# Editing a nanobody against a RelE/ParE family toxin

The target is a type II toxin-antitoxin system RelE/ParE family toxin from Chitinophagaceae.

Target sequence: MASKPKEIIVSPLAAKDLDELYHYLQSEFEQIAVEKFNKKWISFLAVIATHPRLFPILNKQKNLRKYAIHPKTLIVYKPSVRAIEIVTVFNNRQNPKNLKLLISRKK

Starting nanobody, numbered sequentially along the chain: EVQLVESGGGLVQTGGSLRLSCTASGSLTSLFDMGWYRQVPGTQYELVAGIFGYFYKKYEDSVKGRFTISRDNAKNTLYLQMNSLKPEDTGMYYCAGRRVNEPEPSWGQGTQVTVSS

Backbone model:
Amino acid sequence: MASKPKEIIVSPLAAKDLDELYHYLQSEFEQIAVEKFNKKWISFLAVIATHPRLFPILNKQKNLRKYAIHPKTLIVYKPSVRAIEIVTVFNNRQNPKNLKLLISRKK
Amino acid sequence: EVQLVESGGGLVQTGGSLRLSCTASGSLTSLFDMGWYRQVPGTQYELVAGIFGYFYKKYEDSVKGRFTISRDNAKNTLYLQMNSLKPEDTGMYYCAGRRVNEPEPSWGQGTQVTVSS
């Protein structure tokens, strides 16, 4: 039986990051450019829902993977047995402290 | 499969307001594309307002500034706030939603909006 796509869950941090990103894009760019970004976003979600391990590992111990949706915009996600969690969306215009915390080793 | 039930339609005078609600039987958080569509009798369905990719809101030009789409995940409800209503807004309003990779949306049964002079 063919497996169905995994459910995607957006963390509170990622939801905040995406709201800020969409607000920024809508204030700085024409609608067509925002729609192009949204198409990339939806395509990315569709791909990882069926191929959760396609994109590179960011942190093996935390099971974090990364995807550069734009040269300055990184999506961090975590596949699990039941779902895929979008953990954060990082860009160069945001505070880099969040990315450092996600990739640092626990000790 | 999610089931969608619309409510909040009715008769209102020009310049009035209505708030449409669409309640999902399952979790609303799994629906990444959601929207309100309307049909005037004898015409095609048209998108009134949608939330695409969970975050991107799009409005038909004729309703921009008057209508506001929103979602309340805690209540499993999608809303359409309709202000400054006009007779041309009259029609049957349908809620639709789709999960990631779902080939076809789930549709509600519709709620009638009638705007009188």

All structures and binding changes here are a computational model's predictions, not experimental observations.

## The binder's loops and the target's Glu7–Val10 strand

Round 1: What happens when the binder receives T29F in CDR1 and Y54F in CDR2?

Prediction: The pair is predicted to bind worse than the starting design. Neither original residue has a steady contact with the target. Phe54 now rests against the target's Val10, while Phe29 only grazes Ile8. The contacts do not explain the decline, and both edits are dropped.

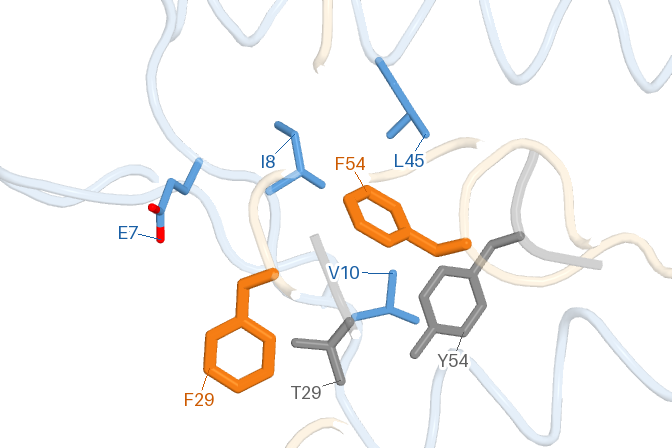
T29F and Y54F near the target's Glu7, Ile8, Val10 and Leu45, with old side chains gray, new ones orange and target residues blue. In every panel, a dashed line is a polar contact in that particular model; the text follows the consensus of the predictions, so the two can differ.

Round 2: What if Y54F is paired with V100F in CDR3?

Prediction: Predicted affinity increases. Phe54 meets the target's Val10 and Ala15, and Phe100 keeps valine's contacts with the target's Leu45 and Ala46 while also reaching Ile8. Both rings plausibly shield nonpolar surface from water, though neither edit can be credited alone. Both are carried forward in the best design so far.

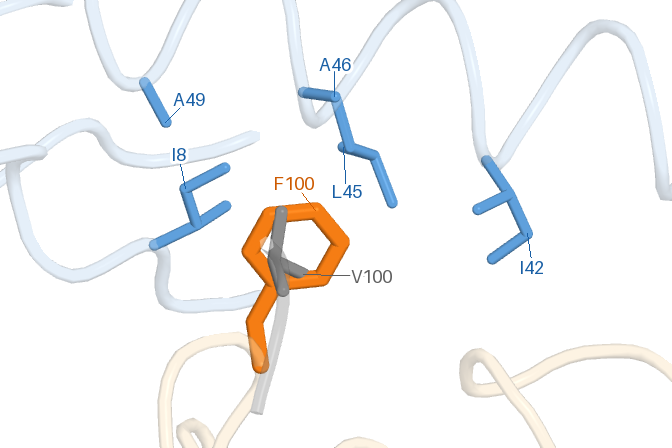
V100F beside the target's Ile8, Ile42, Leu45, Ala46 and Ala49.

Round 3: How does F32L in the binder's CDR1 fare?

Prediction: It is predicted to bind much worse than the best design so far. Phe32 lies against the target's Ile8, Val10 and Leu45, whereas leucine only brushes Ile42 and Leu45. The binder's Thr29 also loses its backbone hydrogen bond with the target's Val10. Leucine is hydrophobic too, so shape probably matters here. Phe32 stays.

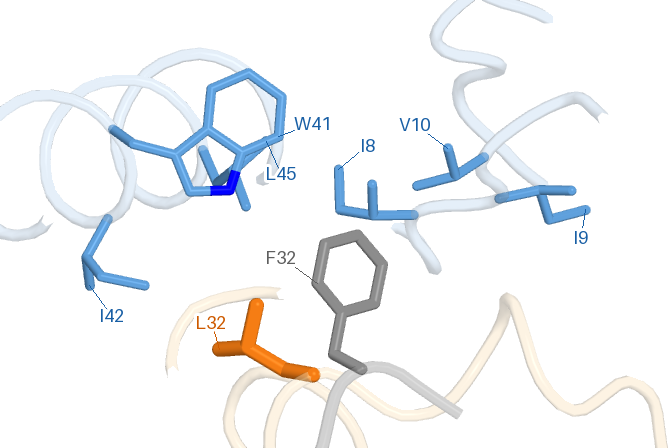
F32L with the target's Ile8, Val10, Ile42 and Leu45.

Round 4: What do F54I and F55T do together in CDR2?

Prediction: Predicted affinity decreases sharply. Before the edits, the binder's Phe54 touches the target's Val10 and Ala15, and Phe55 sits among the helix residues Leu18, Leu21, Tyr22, Val34, Phe37 and Asn38. Afterward, the binder cannot be placed reliably. Losing both rings probably removes much of the hydrophobic contact, and the edits are discarded.

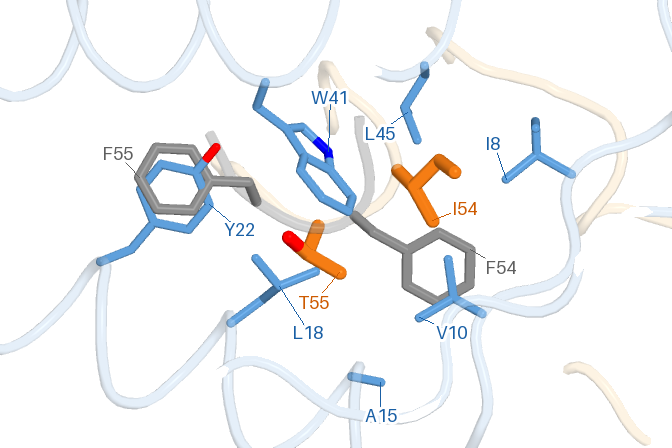
F54I and F55T with the target's Val10, Ala15, Leu18, Tyr22 and Trp41.

Round 5: What does T29W do in CDR1?

Prediction: The binder is predicted to bind worse. Thr29 forms a backbone-to-backbone hydrogen bond with the target's Val10; tryptophan instead leans on Val10, Ala15 and Leu18. The binder's Lys57 also loses its salt bridge to the target's Asp19. The bulky ring seems to shift the binder at the expense of polar bonds, so Thr29 is retained.

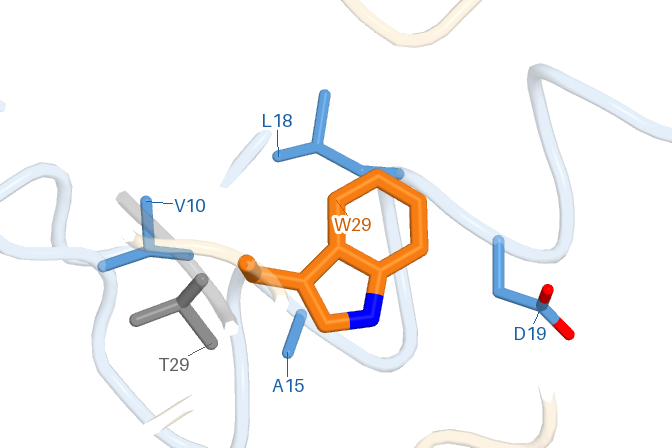
T29W near the target's Val10, Ala15, Leu18 and Asp19, with the old binder laid onto the new pose.

## CDR2 and the target's helices

Round 6: What is the effect of Y56S in CDR2?

Prediction: Predicted affinity decreases. The binder's Tyr56 hydrogen bonds to the target's Gln31 and covers Val34, Glu35 and Asn38. Serine offers only a hydrogen bond to Glu35, which apparently cannot replace a ring lying along the helix. Tyr56 stays.

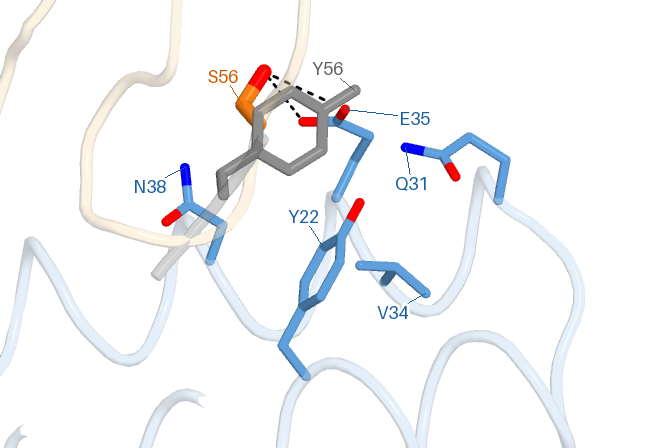
Y56S facing the target's Gln31, Val34, Glu35 and Asn38.

Round 7: What about F55V, next door in the binder?

Prediction: A large decrease in predicted affinity follows. Valine still touches the target's Leu18 and Tyr22 but gives up phenylalanine's contacts with Leu21, Val34, Phe37 and Asn38. It is probably too short to span this largely hydrophobic pocket between helices, and it is not adopted.

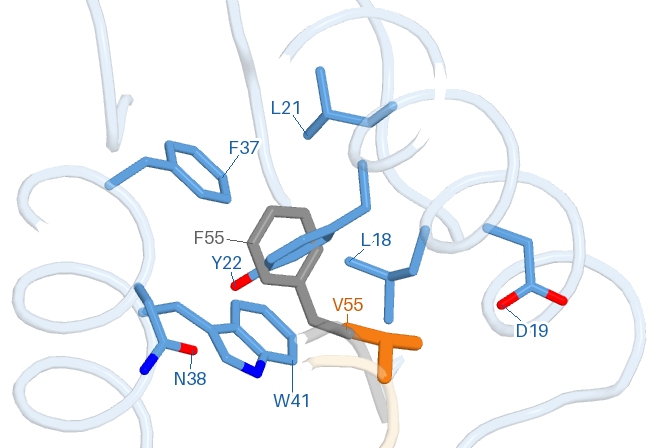
F55V among the target's Leu18, Leu21, Tyr22, Phe37 and Asn38.

Round 8: How does F55W fare at the same position?

Prediction: Predicted affinity is about the same as for the best design so far. Tryptophan keeps most of phenylalanine's contacts, loses the target's Leu21, reaches Leu25 and Trp41, and hydrogen bonds to Asn38. The pocket seems to accept either aromatic ring, but the extra contacts bring no clear gain. Phe55 remains.

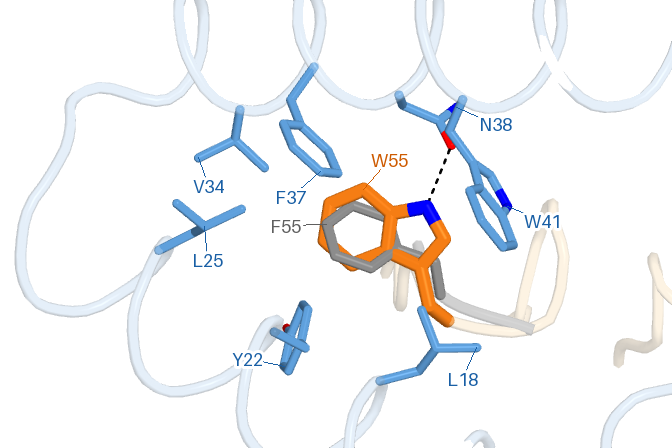
F55W among the target's Leu18, Tyr22, Leu25, Phe37, Asn38 and Trp41.

Round 9: And what does F55G do?

Prediction: This version is predicted to bind far worse. Glycine has no side chain to put where Phe55 meets the target's Leu18, Tyr22 and Phe37, and no dependable binding arrangement emerges. That suggests the ring anchors the binder, though added loop flexibility could also contribute. The edit is dropped.

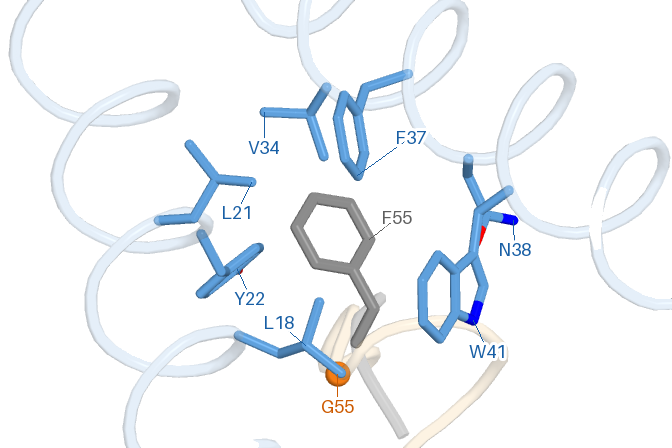
F55G with the target's Leu18, Leu21, Tyr22, Val34 and Phe37.

Round 10: What happens with F52D, also in CDR2?

Prediction: Predicted affinity decreases steeply. The binder's Phe52 makes only glancing contact with the target's Asn38, yet with aspartate the modelled placement becomes uncertain. So slight a contact does not explain the result; a negative charge may be poorly tolerated at this point in the loop. The edit is not kept.

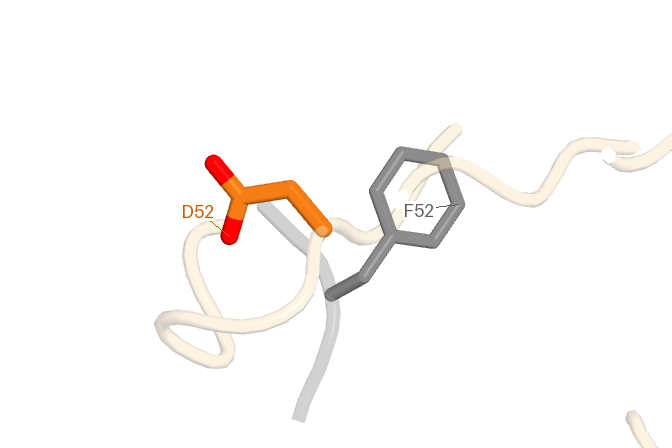
F52D, with no target residue close enough to be drawn.

## The rim of the interface

Round 11: How does the binder respond to Y56D in CDR2 with F100G in CDR3?

Prediction: It is predicted to bind worse. Of Tyr56's partners on the target, aspartate keeps only Asn38, and its charge may sit poorly near Glu35. Gly100 has no lasting contact where phenylalanine met the target's Ile8, Leu45 and Ala46. Either loss could be responsible, and both rings are retained.

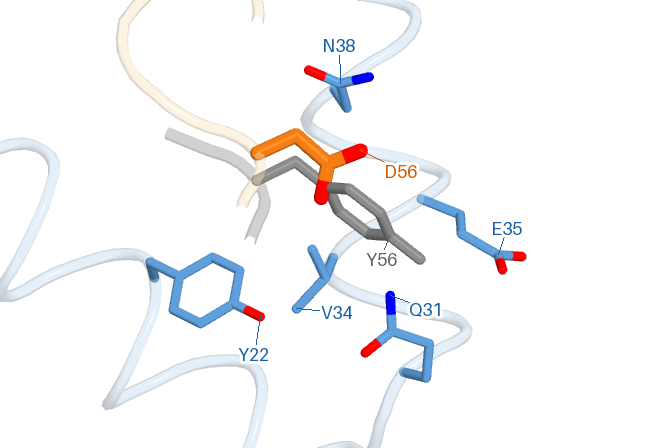
Y56D beside the target's Gln31, Val34, Glu35 and Asn38.

Round 12: What does S30A do in CDR1?

Prediction: Predicted affinity is essentially unchanged. Alanine still touches the target's Glu7 but lacks serine's hydrogen bond to it. That bond seems to add little, perhaps because water can satisfy the glutamate instead. The binder keeps Ser30.

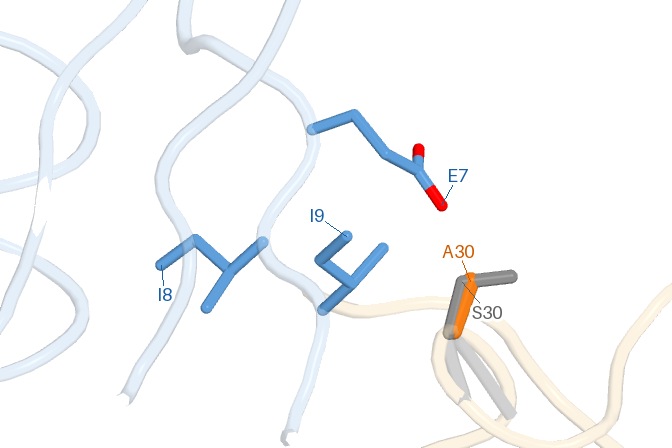
S30A next to the target's Glu7, Ile8 and Ile9.

Round 13: What comes of combining T29S in CDR1 with Y56S in CDR2?

Prediction: The combination is predicted to bind worse. Ser29 touches the target's Val10 and Ala15 but lacks Thr29's backbone hydrogen bond, and Ser56 again bonds only to Glu35. Y56S alone also lowered predicted affinity, so the result says little about T29S. Neither is carried forward.

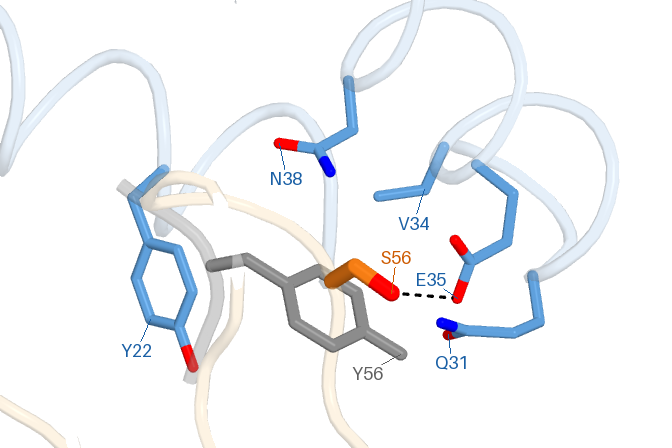
Y56S with the target's Tyr22, Gln31, Val34, Glu35 and Asn38.

Round 14: What is the effect of F52S in CDR2?

Prediction: Predicted affinity increases greatly. Serine makes no steady target contact, giving up Phe52's light touch on Asn38. Elsewhere, the binder's Phe54 gains the target's Ile8 and Ile9, and Thr29 adds a hydrogen bond to Val10's backbone, while Phe32 lets go of Ile8 and Val10. The benefit is probably indirect: a small residue, uncharged unlike aspartate, may let the loops settle against the strand. F52S joins Y54F and V100F in the best design so far.

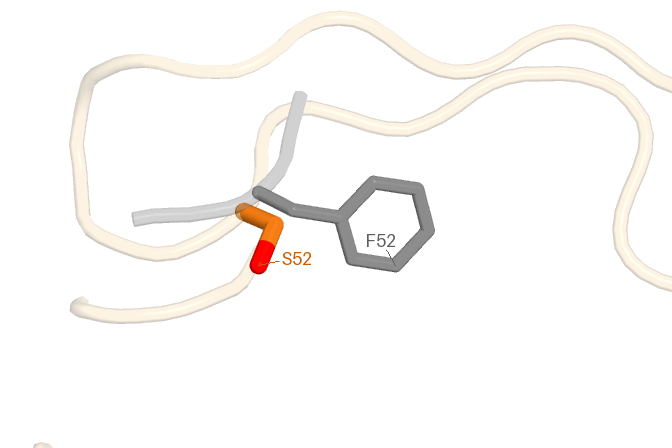
F52S, which has no target residue near enough to be drawn.

## The aromatic residues of CDR1 and CDR2

Round 15: With Ser52 in place, how do F32L and Y56F fare together?

Prediction: They are predicted to bind much worse than the best design so far. Leu32 only skims the target's Ile42 and Leu45, where Phe32 rested on Leu45. Phe56 preserves tyrosine's contacts with the target's Tyr22, Val34, Glu35 and Asn38 but cannot hydrogen bond to Gln31. F32L was costly alone, making it a likely contributor, while the hydroxyl's worth remains unresolved. Both edits are dropped.

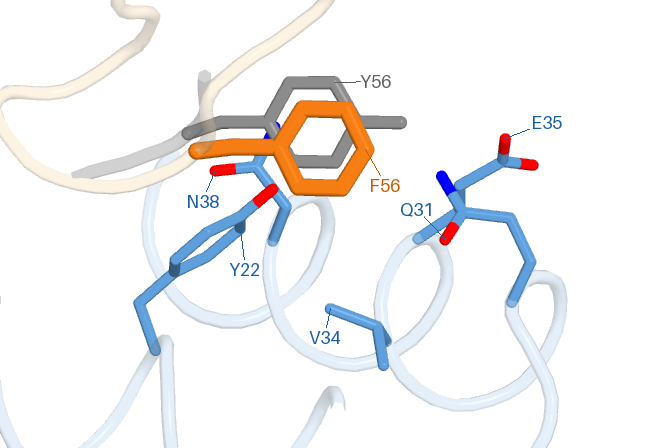
Y56F against the target's Tyr22, Gln31, Val34, Glu35 and Asn38.

Round 16: What does F54I do on its own?

Prediction: Predicted affinity decreases by a wide margin. The binder's Phe54 spans the target's Ile8, Ile9 and Val10, but isoleucine reaches only Val10, and the binder's Thr29 loses its backbone pairing with that residue. A flat ring appears to cover the strand better than a branched chain. Phe54 stays.

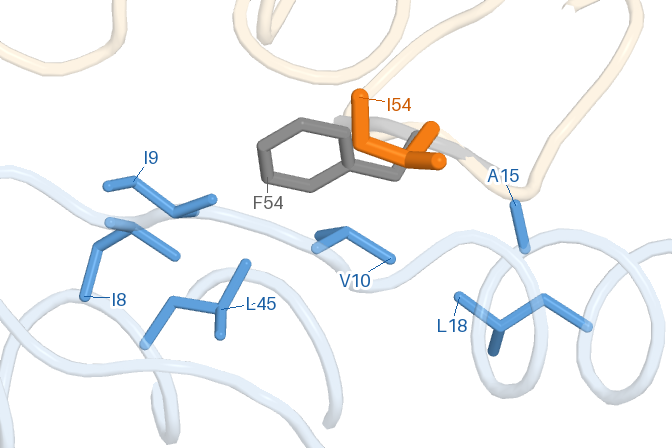
F54I beside the target's Ile8, Ile9 and Val10.

Round 17: How does F32W fare in CDR1?

Prediction: The design is predicted to bind far worse. Tryptophan touches the target's Leu45 just as phenylalanine does, but the binder's Phe54 loses the target's Ile8 and Ile9. The larger ring may push the loops out of position. Since leucine also fares poorly, position 32 seems to need a close fit, and phenylalanine is kept.

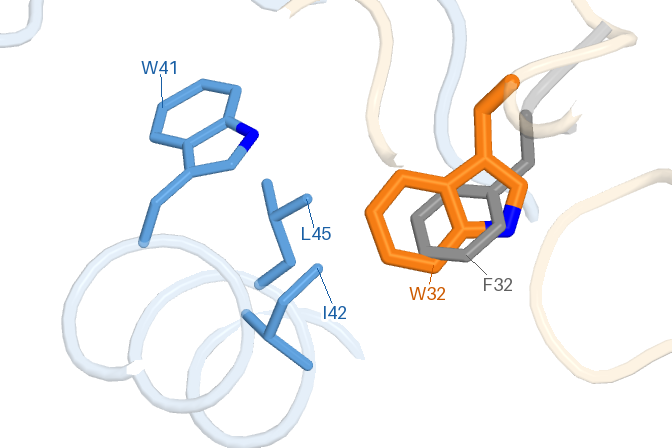
F32W near the target's Trp41, Ile42 and Leu45.

Round 18: What happens with F55L in CDR2?

Prediction: Predicted affinity decreases markedly. The binder's Phe55 nestles among the target's Leu18, Leu21, Tyr22, Phe37, Asn38 and Trp41; with leucine, no trustworthy placement is found. Hydrophobicity alone seems insufficient in a pocket lined with aromatic rings. The edit is discarded.

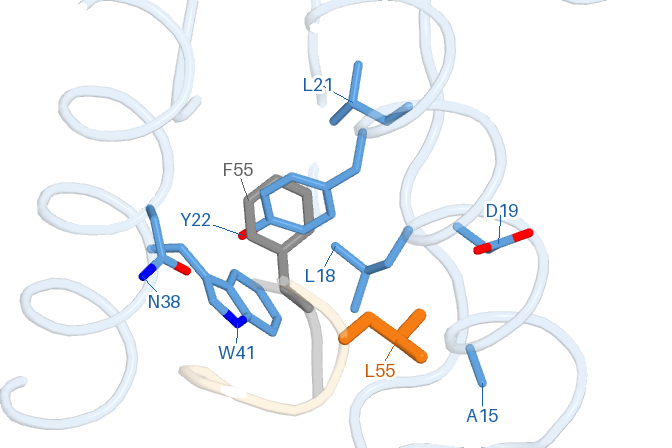
F55L with the target's Leu18, Leu21, Tyr22, Asn38 and Trp41.

## The whole interface

The best design overall comes from round 14 and carries F52S, Y54F and V100F. It is predicted to bind far better than the starting nanobody, with a confidently modelled interface.

Final sequence: EVQLVESGGGLVQTGGSLRLSCTASGSLTSLFDMGWYRQVPGTQYELVAGISGFFYKKYEDSVKGRFTISRDNAKNTLYLQMNSLKPEDTGMYYCAGRRFNEPEPSWGQGTQVTVSS

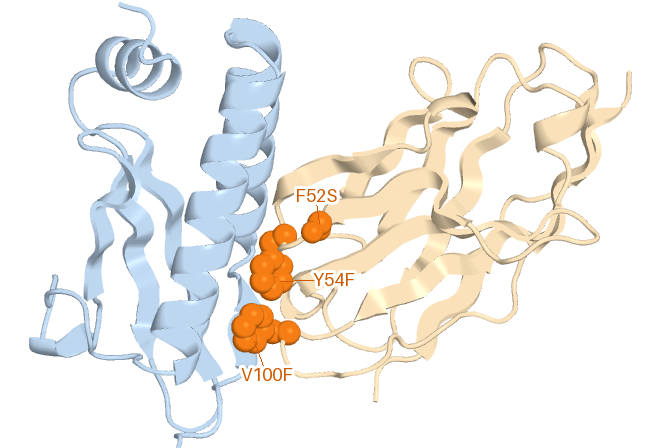
The final complex, with the target pale blue, the binder pale orange and the side chains that differ from the start as orange spheres.

What does this target want from a binder? The predictions favor aromatic rings fitted to its helices and strand. Binder position 55 needs phenylalanine or tryptophan in the pocket around the target's Leu18, Tyr22, Phe37 and Trp41. Phenylalanine suits position 54, over the target's Ile8 to Val10, and position 32, against Leu45. Tyrosine suits position 56, along the target's Val34, Glu35 and Asn38. Phe100 meets the target's Ile8 and Ala49, though its own contribution is never isolated.

Around these rings, the predictions favor a small, neutral serine at binder position 52 and a threonine at 29 that hydrogen bonds to the target's Val10 backbone. Further modelled polar contacts, not tested by any edit, include the binder's Gly53 with the target's Trp41, framework Arg71 with Asp19, and Asn101 with Pro5, Lys6 and Glu7.

The predictions argue against aliphatic side chains at binder positions 32, 54 and 55, glycine at 55, serine at 56, tryptophan at 29 or 32, and aspartate at 52.